# Designing a minibinder against threonine synthase

The target is threonine synthase.

Target sequence: MAATASQKYLSSRGGSYGFSFEEVVLKGLASDGGLFIPEQIPSLPADWETKWRNYSFQELAFEILSLYISSSEVPSNDLKDIISRSYGTFRSPDITPLVTLDEQKRLYLLELFCGPTFAFKDVALQFLGNLFEYFLVRRNEGKAGKDRHHLVVIGATSGDTGSAAIYGLRGKKDASVFILHPKGKVSPIQEAQMTTVLDENVHNISIEGMSTFNLVT

Starting binder: MLEILRRIVLRAMRFLEHAQAGIEDDADDADIETEEDREIYEAGRQVGRYIRRILLRQGIERYQVLRL

All structures and effects on binding here are computed predictions, not measurements.

## 1. Positions 64 and 68

What does Q64K/L68E do to the binder? It is predicted to be very harmful. On the binder's strand, K64 keeps its backbone hydrogen bonds but loses glutamine's packing and hydrogen bond with target L26. At the tail, E68 sets a charge against the target's nonpolar V153. Either could be costly.

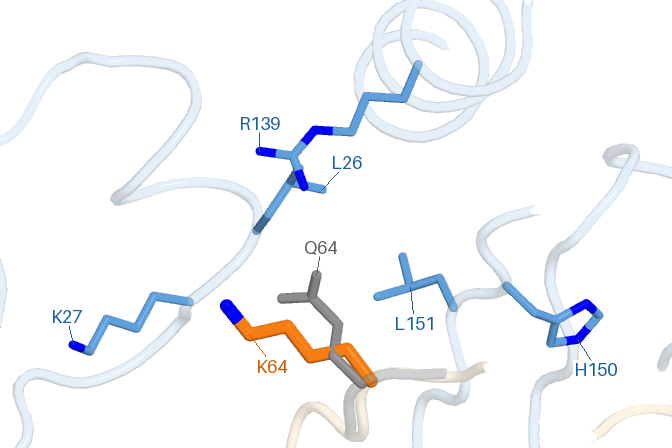
Q64K near target L26, R139 and H150, with the old side chain gray, the new one orange and target residues blue. Here and below, any dashes link polar atoms that lie close in one sampled model; a bond that most other predictions lack is treated as absent in the text.

## 2. Positions 8, 54 and 64

How does I8W/I54V/Q64W fare? The prediction calls it harmful. W8 reaches target F213, V54 still meets target F178, and W64 spreads across target L26, R139, H150 and L151. Yet the hydrogen bonds to target L26 and S211 disappear, and added bulk may not compensate.

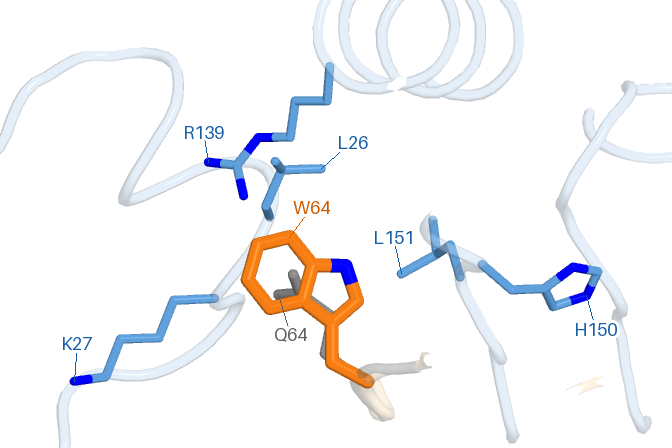
Q64W beside target L26, R139, H150 and L151.

## 3. Positions 40, 67 and 68

And I40V/R67E/L68E? This candidate is predicted to be severely harmful, and its placement is too uncertain to read contacts. The original residues touch target T212, I154 and V153, respectively. Putting adjacent negative charges by the last two, both hydrophobic, is a plausible problem.

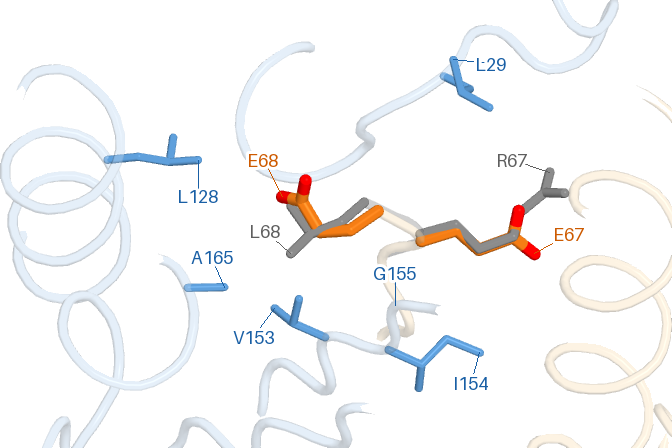
R67E and L68E near target V153, I154 and G155.

## 4. Positions 16 and 68

What follows from L16E/L68A? A harmful effect is predicted. In the binder's first helix, E16 hydrogen-bonds to the backbone of target A156 but gives up leucine's contact with I154 and G155. A68 no longer reaches target V153. The lost nonpolar cover probably outweighs the new bond.

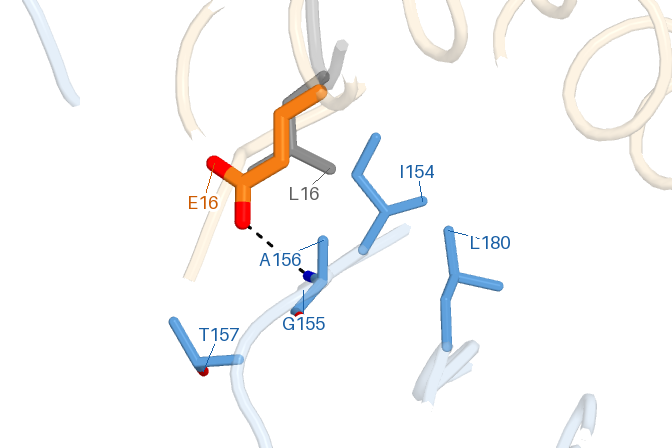
L16E beside target I154, G155 and A156.

## 5. Positions 8 and 15

Does I8T/F15V change the picture? It is predicted to be harmless, with no gain, so the parent sequence stays. Binder F15 rests on target A156, L180 and M210, whereas valine only grazes L180. New contacts, including binder T8 with target P182 and binder L5 with target S158, may offset that loss.

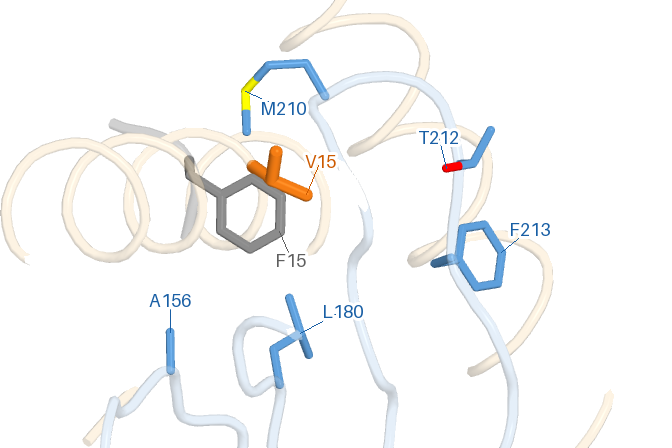
F15V near target A156, L180 and M210.

## 6. Positions 40 and 63

What about I40E/Y63S? The pair is expected to be harmful. In the binder's second helix, E40 only brushes target T212, where isoleucine fits closely. On the strand, S63 retains target H150 but loses V152. Both swaps remove nonpolar surface, which may be the cost.

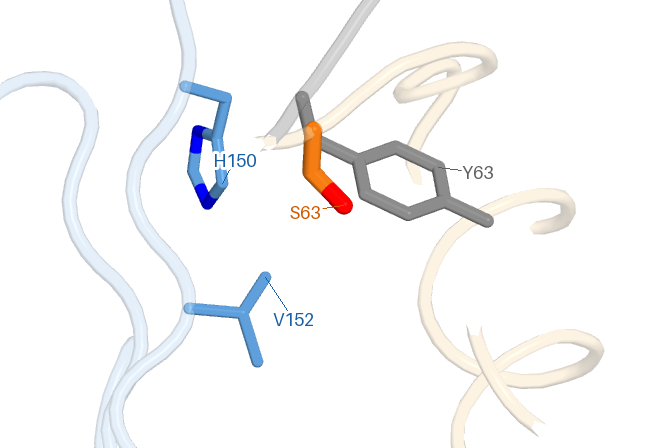
Y63S beside target H150 and V152.

## 7. Positions 11 and 23

Where does R11V/I23M leave us? Its predicted effect is neutral, and it is not kept. V11 settles against target T212 and F213, and M23 adds target V152 to its I154 contact. Losses elsewhere, such as binder I51 leaving target I205, may cancel these gains.

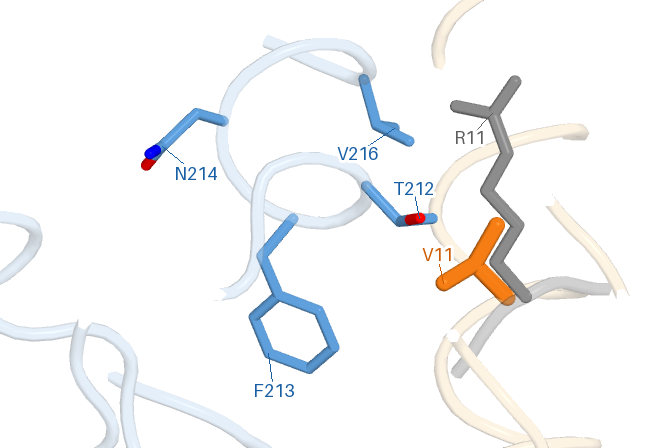
R11V near target T212, F213 and V216.

## 8. Positions 40 and 67

What happens with I40E/R67G? It is predicted to be highly harmful. E40 makes only glancing contact, with target M210, and G67 nearly loses target I154. Since I40E does less damage alongside Y63S, R67G looks costly: glycine removes arginine's long carbon chain and may loosen the strand.

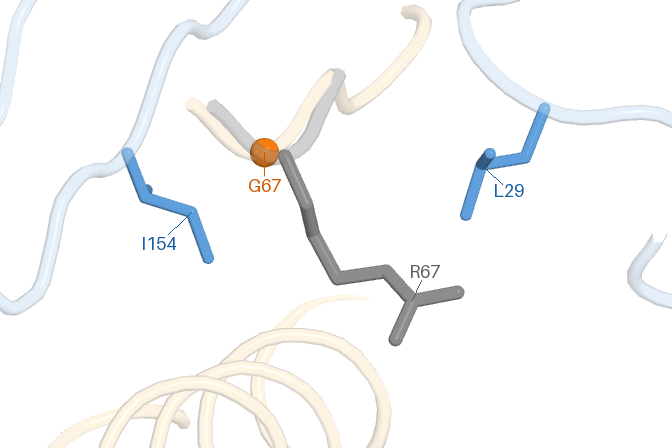
R67G near target L29 and I154.

## 9. Positions 7 and 51

How does the target receive R7Y/I51R? The swaps are predicted to be strongly harmful, and no reliable binding arrangement emerges. Binder R7 has no stable target contact to lose, but I51 sits against target F178 and I205. A charge on that hydrophobic patch is the likelier culprit.

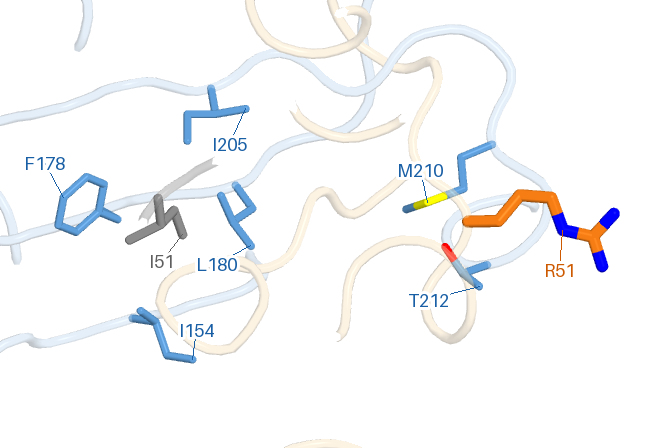
I51R near target F178, L180 and I205, with the variant laid onto the parent's pose.

## 10. Positions 11 and 63

Does R11Q/Y63F matter? It is predicted to be harmless but no better, leaving the parent unchanged. Q11, like arginine, only skims target T212. F63 preserves tyrosine's contacts with target H150 and V152. Together with Y63S, this suggests the ring matters more than its hydroxyl.

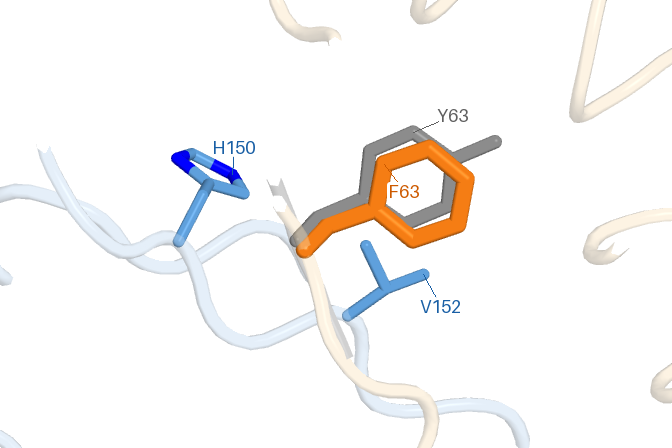
Y63F beside target H150 and V152.

## 11. Positions 15 and 58

What comes of F15L/Q58K? It is predicted to be helpful and becomes the parent sequence. L15 keeps target L180 while trading A156 and M210 for F213. In the second helix, K58 hydrogen-bonds to target H203 and the E200 backbone, both of which glutamine hardly reaches. Lysine's length may help, though neither swap is tested alone.

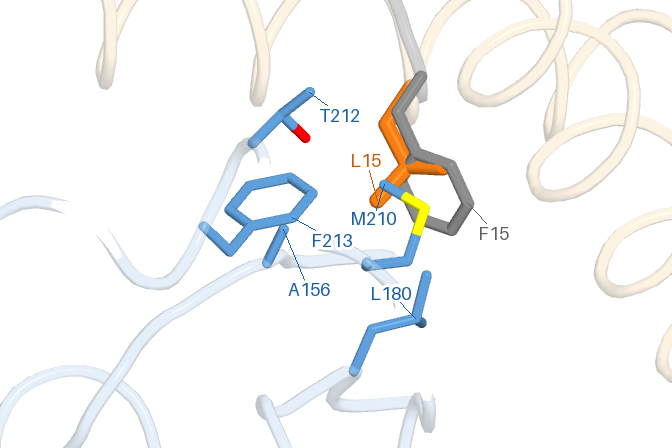
F15L among target A156, L180, M210 and F213.

## 12. Positions 8 and 68

How does I8L/L68A compare with this parent? It comes out as harmful in the prediction. L8 makes firmer contact with target L215, but A68 again loses target V153 while keeping its backbone bond to I154. The binder's last residue seems to need a sizeable nonpolar side chain.

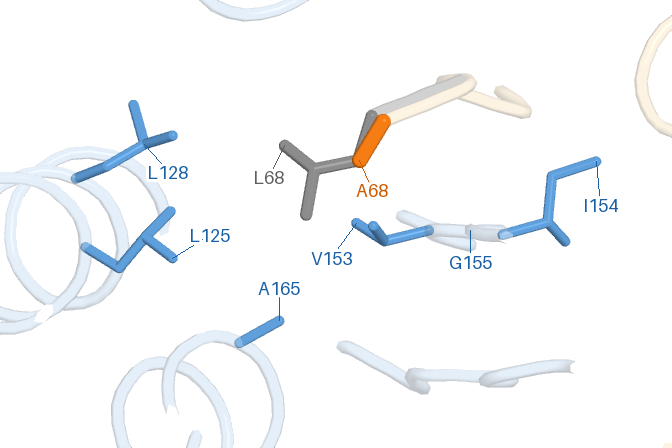
L68A near target V153, I154 and G155.

## 13. Positions 8, 47 and 66

And I8M/V47L/L66E? The predicted effect is very harmful. M8 finds no lasting partner, and L47 adds target F213 while binder L15 loses both F213 and L180. E66 keeps its backbone bonds but lets go of target L26, K27 and L151. A carboxylate probably suits this largely hydrophobic pocket poorly.

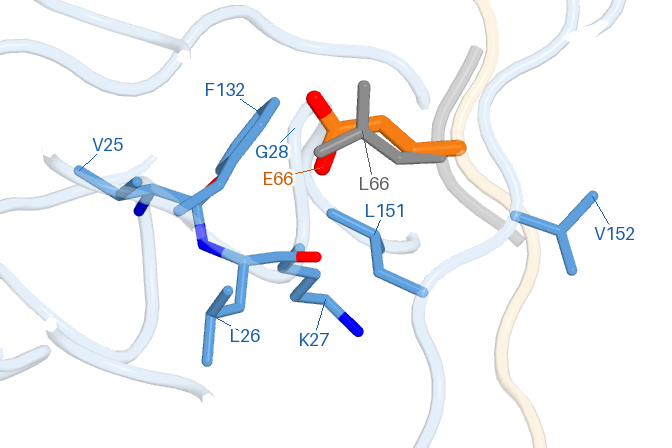
L66E among target L26, K27, F132 and L151.

## 14. Positions 12 and 66

What does A12R/L66F bring? This candidate is predicted to be helpful, and both swaps join the parent. R12 leaves target F213 to lie against A156 and hydrogen-bond to S158. F66 exchanges target L26 for V153 while retaining F132 and L151. The ring may fill the pocket better, but arginine could also contribute.

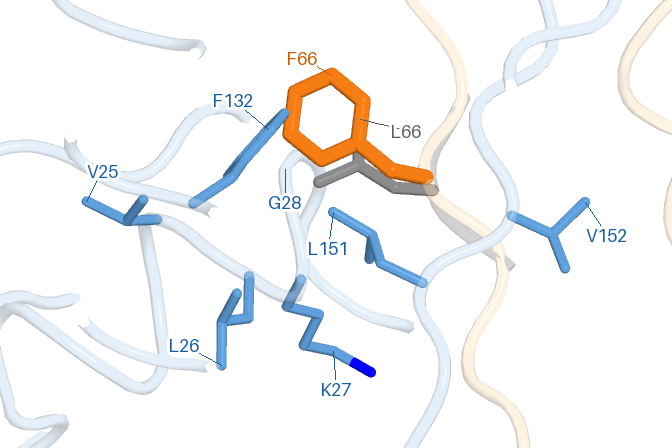
L66F among target L26, K27, F132 and L151.

## 15. Positions 46 and 58

Where does Q46I/K58T land? It is expected to be seriously harmful. I46 touches target F213 just as glutamine does, but the short T58 loses the hydrogen bonds to target E200 and H203. The first helix also rearranges its contacts. The result supports a role for lysine's reach, without isolating it.

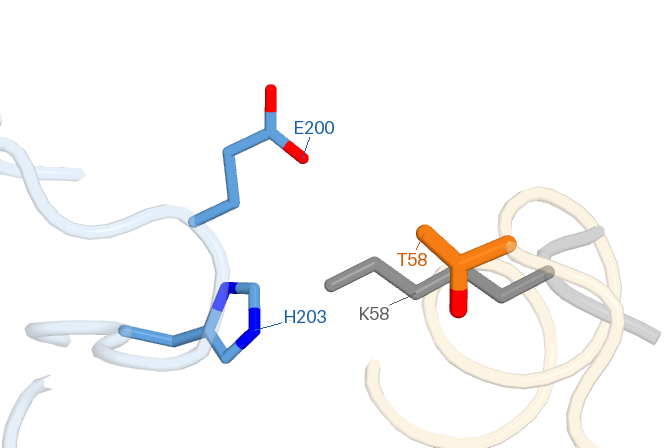
K58T near target E200 and H203.

## 16. Positions 50 and 55

What is the effect of Y50L/L55K? It is predicted to be severely harmful, and the binder shifts on the target. L50 meets target F178 instead of tyrosine's partners I205 and L215, while K55 loses target V152. This face of the second helix seems to rely on large, uncharged side chains.

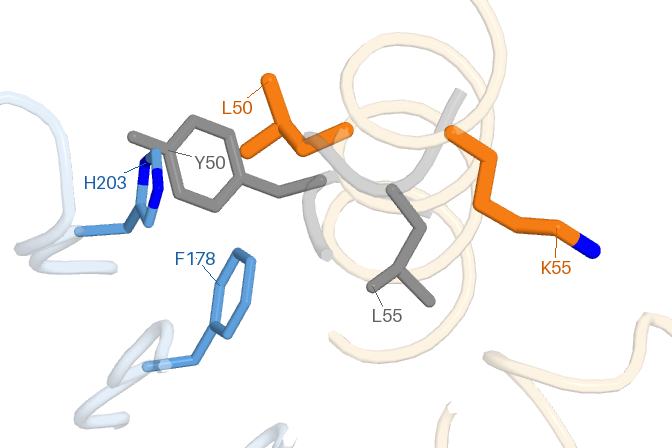
Y50L and L55K near target F178 and H203, with the old binder laid onto the new pose.

## 17. Positions 60 and 62

How about I60T/R62Y? The prediction is strongly harmful, with no dependable placement. In the parent, loop residue I60 leans on target H150, and R62 touches target R148 and bonds to the H150 backbone. Removing arginine's like-charge encounter with target K143 might seem attractive, and these contacts do not settle what causes the loss.

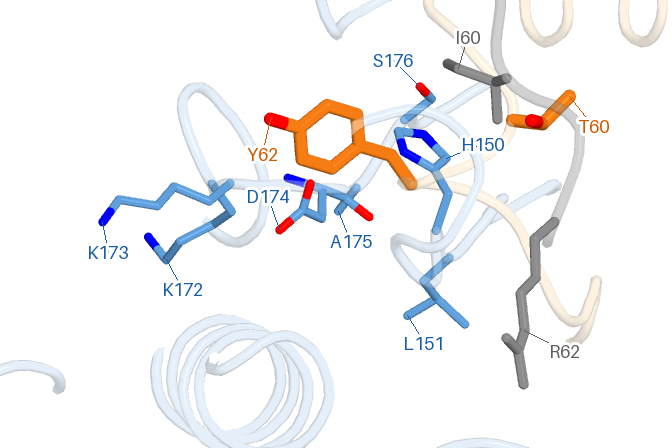
I60T and R62Y near target H150 and L151, with the variant laid onto the parent's pose.

## 18. Positions 5, 17 and 47

What does L5E/E17K/V47A do? It is predicted to be helpful, and all three swaps are kept. E5 only grazes target T217, and K17 has no steady target partner. A47 retains target L180 but releases F213, which binder R11 and I40 now contact. The smaller residue may make room, though the charge changes could also matter.

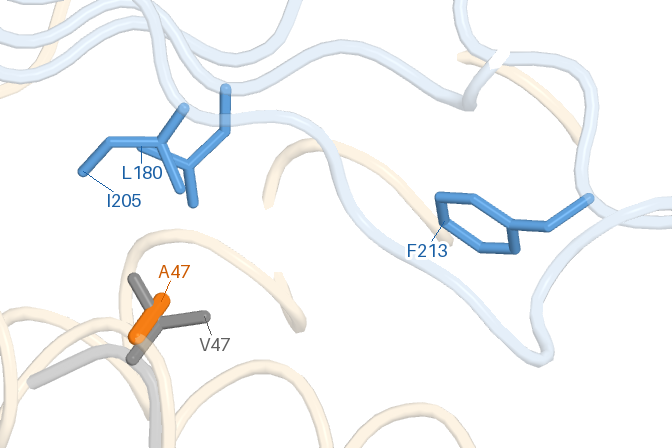
V47A near target L180, I205 and F213.

## What the target wants

The best design carries L5E/A12R/F15L/E17K/V47A/Q58K/L66F and is predicted to bind far better than the start.

Final binder: MLEIERRIVLRRMRLLKHAQAGIEDDADDADIETEEDREIYEAGRQAGRYIRRILLRKGIERYQVFRL

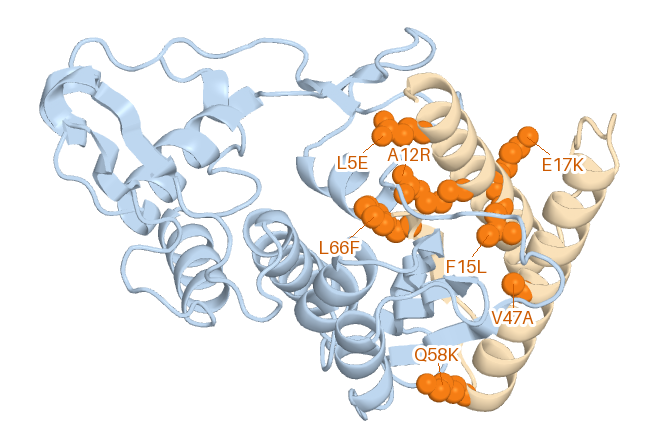
The final complex, with the target pale blue, the binder pale orange and side chains that differ from the start as orange spheres.

The predictions favor a binder strand and tail that pair backbones with target H150, V152 and I154. Along them, they prefer a ring at 63, glutamine at 64 for hydrogen bonding, phenylalanine at 66 against target F132 and L151, arginine at 67 over target I154, and leucine at 68 against target V153.

On the helices, they favor hydrophobic cover: binder L15 and a small A47 at target L180, L16 at target I154, I40 at target F213, and Y50, I51 and L55 across target I205, F178 and V152. Long, basic side chains fit the edges, with binder R12 by target A156 and K58 reaching target E200 and H203.

They disfavor candidates that put charges at binder positions 16, 40, 51, 55, 66 or 68, shorten 58, 67 or 68, or replace I60 and R62 together. Because every candidate combines swaps, these preferences remain inferences, firmest where a pattern recurs, as at position 68.